The target was a cytochrome b5 heme-binding domain-containing protein.

Target sequence: MAGKFEPKVPVQLDPPKDDPISPEELAKANGENGGKCYVAIKGIVYDVTGNKAYQPGGAYHVFAGKDASRALGKTSTKPEDVSPEWRDLPEKEQSTLNDWITFFSKRYNVVGKVQGATNFE

Starting nanobody, numbered sequentially along the chain: EVQLVESGGGLVQPGRSLTLSCAASGFAFFQYMMTWYRQAPGKQRELVAFIDLFVKGYADSVKGRFTISRDNAKNSIYLQMNSLRPEDTALYYCAAQHLFFSPIEENVDYWGQGTQVTVSS

All structures and changes in binding described here were predicted by computation, and none was measured.

## Trial 1: Q31L/S102V/D109Y

Q31L/S102V/D109Y left predicted binding about level with the starting design, which remained the parent, the best design so far. Binder Q31 and S102 had hydrogen-bonded to the target backbone at F5 and A53. In their place, L31 lay against target K4, F5 and W100, and V102 against K52 and A53, while Y109 kept the backbone bond to target K8. New nonpolar contact may have offset the lost bonds.

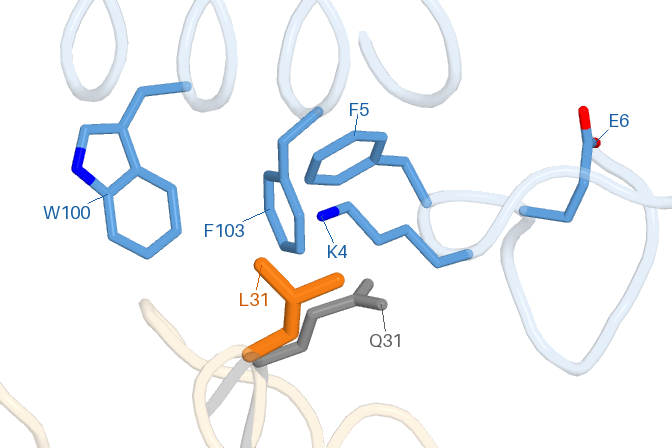
Q31L, with the old side chain gray, the new one orange, and target residues including K4, F5 and W100 blue. The close-ups each come from a single predicted structure, whose polar contacts are dashed; the text counts only contacts that most of the models share.

## Trial 2: L99K

L99K brought a large predicted loss. The leucine, in CDR3, had rested on target W100, and the variant could not be placed reliably. A charged amine was probably costly to bury beside that aromatic ring.

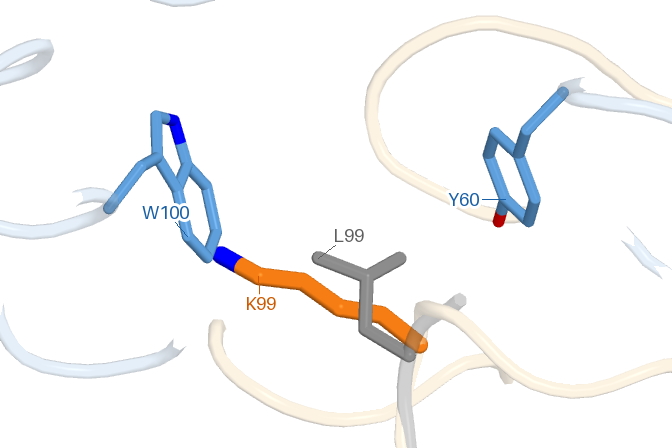
L99K laid onto the parent's pose, near target Y60 and W100.

## Trial 3: F100L

F100L was predicted to destabilize the complex greatly. Binder F100, in CDR3, had sat among target Y54, Y60, L72, W100, F103 and F104. No dependable binding geometry emerged with leucine, which suggests that this largely aromatic pocket needed more than a smaller hydrophobic group could offer.

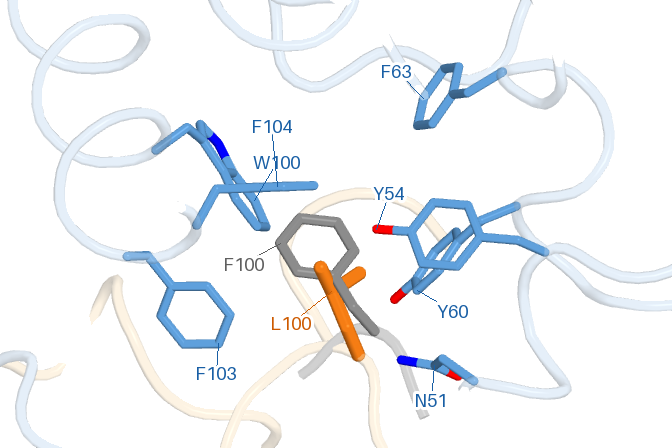
F100L among target Y54, Y60, W100, F103 and F104.

## Trial 4: Q31G/L99A/S102V

Q31G/L99A/S102V gave a large predicted gain and became the parent. Binder G31 gave up the hydrogen bond to target F5 and only grazed the surface, A99 still reached target W100, and V102 traded a hydrogen bond for contact with target K52 and A53. Smaller residues at 31 and 99 may have let the loops settle more comfortably, but no edit was tested alone.

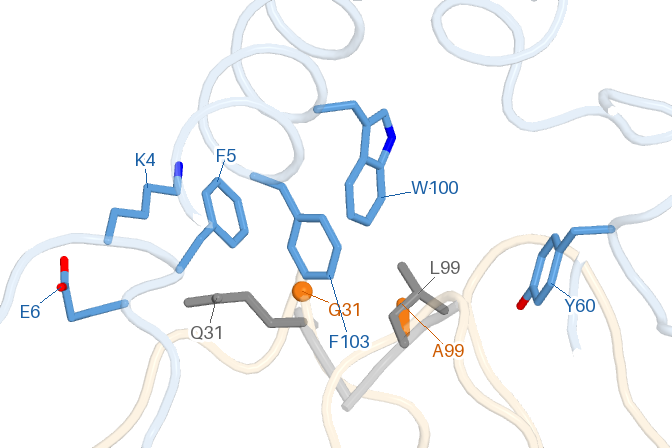
Q31G and L99A near target F5, Y60, W100 and F103.

## Trial 5: F100V

A large predicted loss followed F100V. The parent's ring had spanned the aromatic pocket, with its backbone bonded to target N51, whereas the variant's position was uncertain. Short, branched valine probably could not reach the pocket walls.

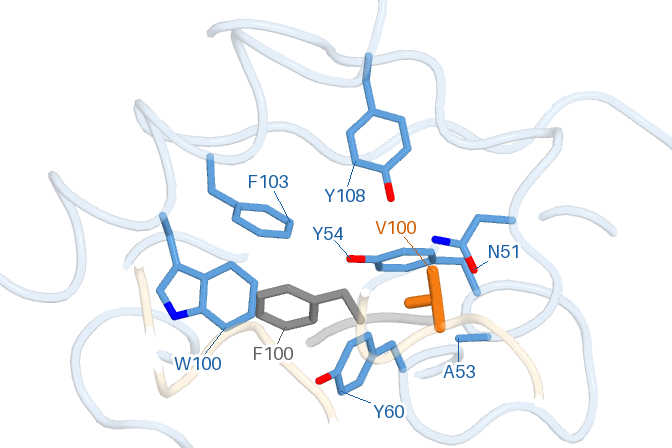
F100V with target N51, Y54, Y60, W100 and F103.

## Trial 6: L53A/V55Q/F100M

L53A/V55Q/F100M was predicted to destabilize the complex. Binder M100 kept the backbone bond and much of the pocket but lost target Y54 and F103. In CDR2, Q55 only brushed target A59, where valine had rested, and position 53 stayed marginal. Flexible methionine may have been a partial substitute for the ring, though its effect was not isolated.

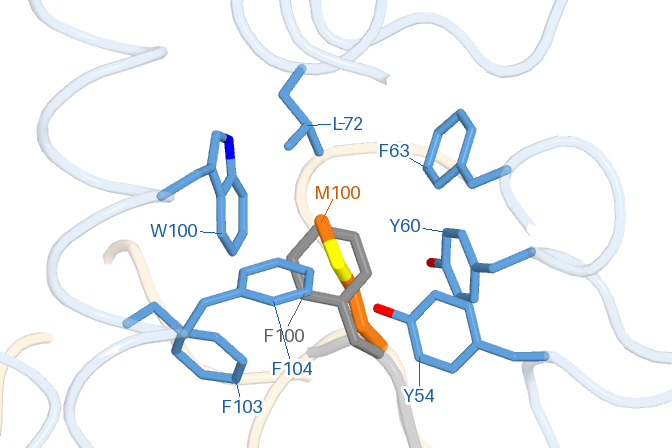
F100M among target Y54, Y60, L72, W100, F103 and F104.

## Trial 7: F100N

With F100N, the predicted loss was large. No convincing complex was found, plausibly because a small polar amide would shed water on entering the pocket without replacing the ring's nonpolar contacts.

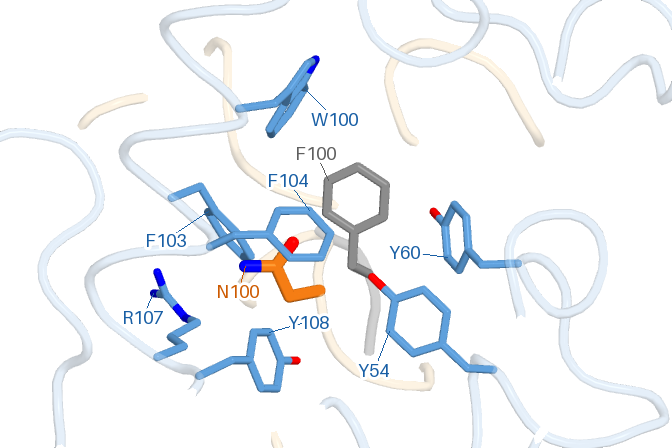
F100N laid onto the parent's pose, near target Y54, Y60, W100 and F104.

## Trial 8: F54Y

F54Y was predicted to destabilize the complex severely. Binder F54, in CDR2, had been surrounded by target Y60, F63, L72, W100 and the T75–T77 loop. One added hydroxyl left the binding mode unresolved, suggesting that the site lacked room or a polar partner for it.

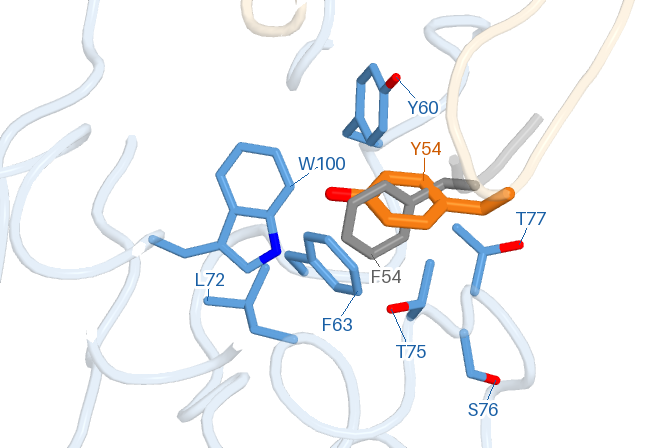
F54Y laid onto the parent's pose, among target Y60, F63, L72, T75–T77 and W100.

## Trial 9: H98L/F100L/V102T

H98L/F100L/V102T produced a large predicted loss. Binder L98 lost histidine's hydrogen bond to target R107, L100 no longer reached target Y54, L72 or F103, and T102 only skimmed target K52 and A53. A new contact between binder V55 and target Y60 did not compensate. Given trial 3, the missing ring was a likely contributor.

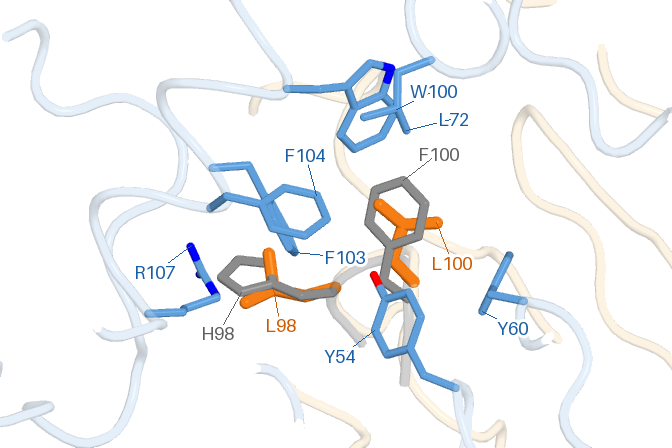
F100L and H98L with target Y54, Y60, W100, F103 and R107.

## Trial 10: D52Y

D52Y led to a large predicted loss. Binder D52 had hydrogen-bonded to target Y60, and the variant had no trustworthy placement. The bulky ring probably disrupted that bond and crowded its surroundings.

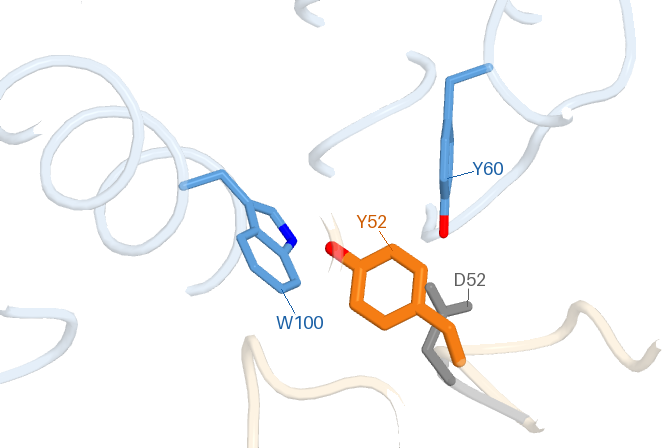
D52Y laid onto the parent's pose, beside target Y60 and W100.

## Trial 11: F54Y/H98F/F100S

Together, F54Y/H98F/F100S were predicted to destabilize the complex greatly. They altered both of the binder's pocket-filling rings and removed the histidine bonded to target R107. No reliable structure resulted, and trial 8 suggested that F54Y alone could have been enough.

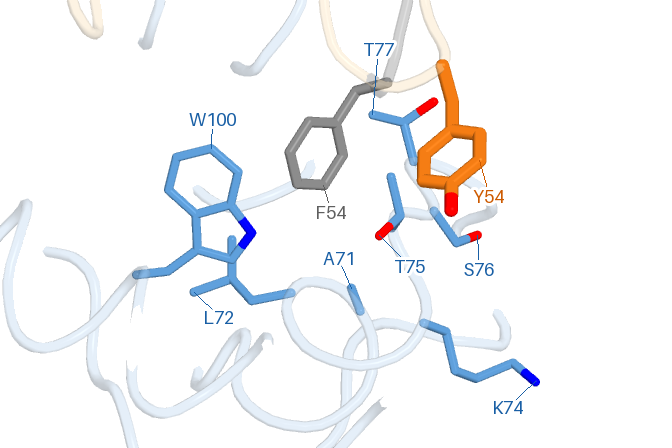
F54Y in the variant laid onto the parent's pose, near target L72, T75–T77 and W100.

## Trial 12: F101T

F101T yielded a large predicted gain and was carried forward. Binder F101 had leaned only on target N51, and threonine made just glancing contact with N51 and A53. Nearby, however, binder H98 gained contact with target P7, and binder A99 with target F103. Removing a bulky, little-used ring may have let CDR3 seat better.

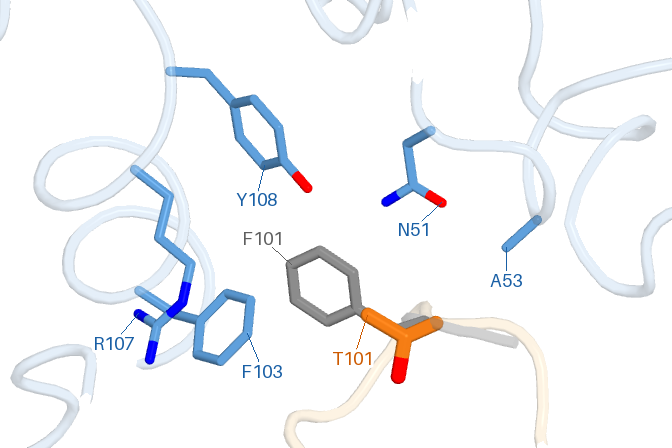
F101T near target N51, A53 and F103.

## Trial 13: H98P

H98P was predicted to stabilize the complex, and the variant became the parent. Histidine had touched target P7, F103 and R107 and hydrogen-bonded to R107, while proline scarcely reached F103. The contacts did not explain the result. Proline restricts the backbone and may have helped hold CDR3 in its bound shape.

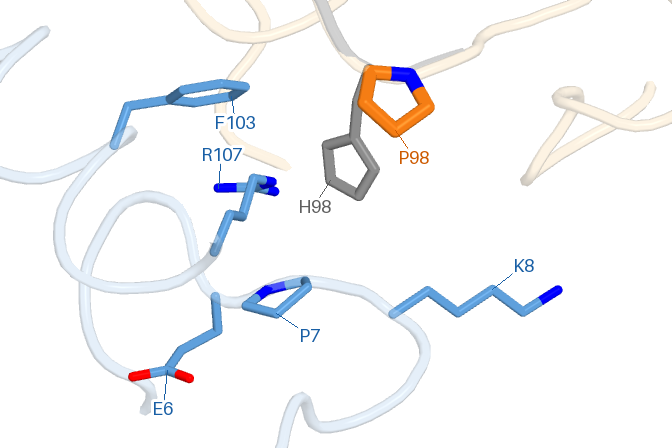
H98P with target P7, F103 and R107.

## Trial 14: A99L/V102W/D109L

The outcome of A99L/V102W/D109L was a large predicted loss. In the parent, A99 had met target W100 and F103, V102 had met K52 and A53, and D109 had met K8. The variant could not be positioned with confidence. Added bulk may have unseated CDR3, although leucine at 99 had been accommodated in the starting design.

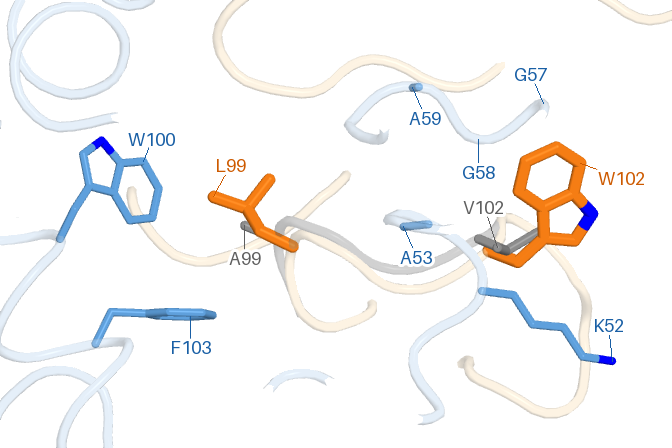
V102W and A99L laid onto the parent's pose, near target K52, A53, W100 and F103.

## Trial 15: F54Y

Made on the newer parent, F54Y again caused a large predicted loss. The tyrosine held no consistent contact with the target, and binder A99 and Y110 lost their contacts with target F103 and K8, respectively. A poor fit in CDR2 apparently disturbed CDR3 as well.

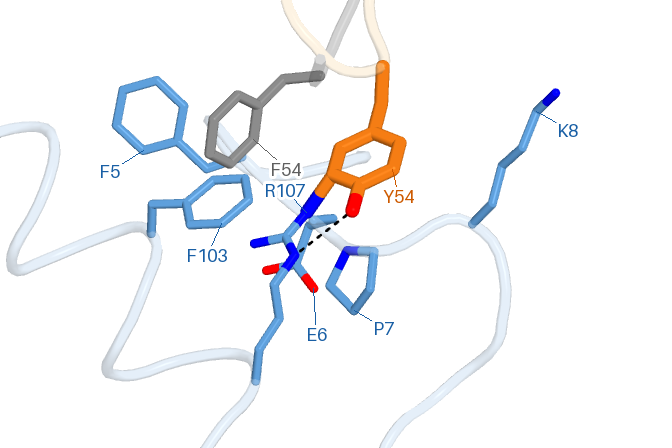
F54Y, with the parent laid onto the variant's pose and target F5, P7, K8, F103 and R107 drawn.

## Trial 16: D52F

D52F was predicted to destabilize the complex strongly. Phenylalanine could not supply the hydrogen bond to target Y60, and the bound arrangement was uncertain. Together with D52Y, this suggested a need for a small polar group.

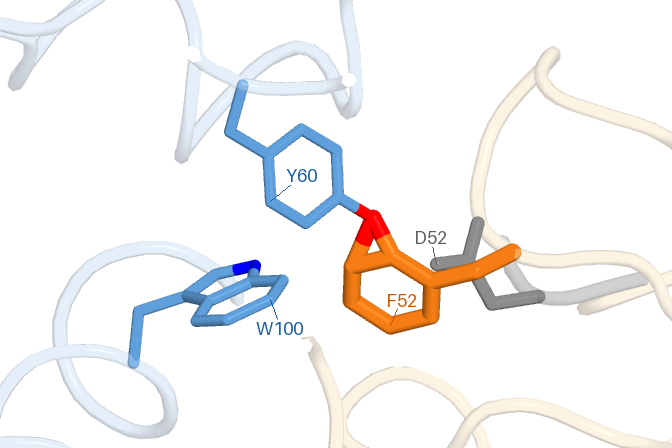
D52F beside target Y60 and W100.

## Trial 17: F30Y/F54I/F100W

F30Y/F54I/F100W gave a predicted loss. Binder Y30 gained hydrogen bonds to target K4 and D99 but left T96 and W100. Binder I54 kept only the target's T75–T77 loop. The new tryptophan stayed in the pocket, reaching target F63 while losing Y54 and F104. Binder L53 and V55 gained contacts, and A99 lost target F103. Poorer hydrophobic filling probably outweighed the additions, though no single edit could be blamed.

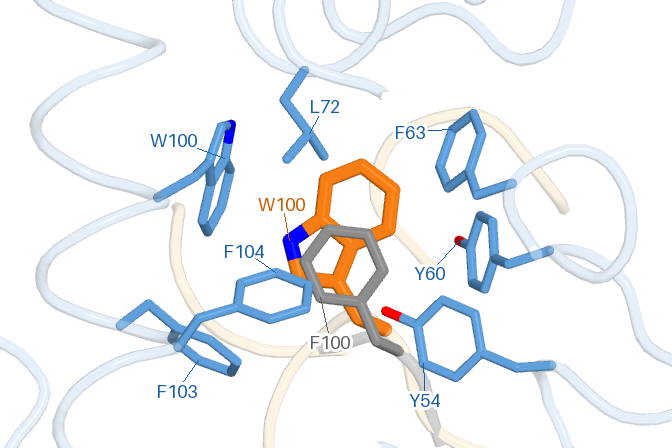
F100W among target Y54, Y60, F63, W100 and F104.

## What the target favored

The best design in the series carried Q31G/H98P/L99A/F101T/S102V, from trials 4, 12 and 13. It showed a large predicted gain over the start, with a confidently modelled interface.

Final sequence: EVQLVESGGGLVQPGRSLTLSCAASGFAFFGYMMTWYRQAPGKQRELVAFIDLFVKGYADSVKGRFTISRDNAKNSIYLQMNSLRPEDTALYYCAAQPAFTVPIEENVDYWGQGTQVTVSS

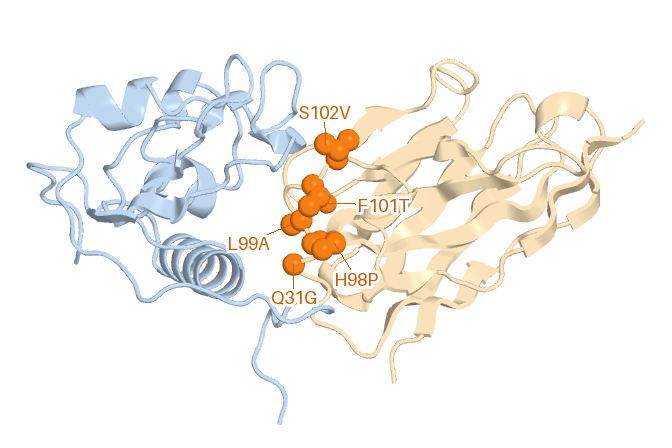
The final complex, with the target pale blue, the binder pale orange and side chains that differ from the start as orange spheres.

The predictions favored a binder anchored by two phenylalanines, F54 and F100, both against target Y60, L72 and W100. Binder F30 added aromatic contact around target F5 and W100, supported by A28 and L53. Hydrogen bonds ran from binder D52 to target Y60, and from the backbones of binder F100 and D109 to target N51 and K8.

Around these anchors, the predictions favored compact side chains: threonine at 101, proline at 98 and, as a set, glycine at 31, alanine at 99 and valine at 102. They disfavored tyrosine at 54, aromatic rings at 52, lysine at 99 and smaller or polar residues at 100. Phenylalanine appeared worth keeping where the target enclosed it, and worth trimming at 101, where it had little to rest on.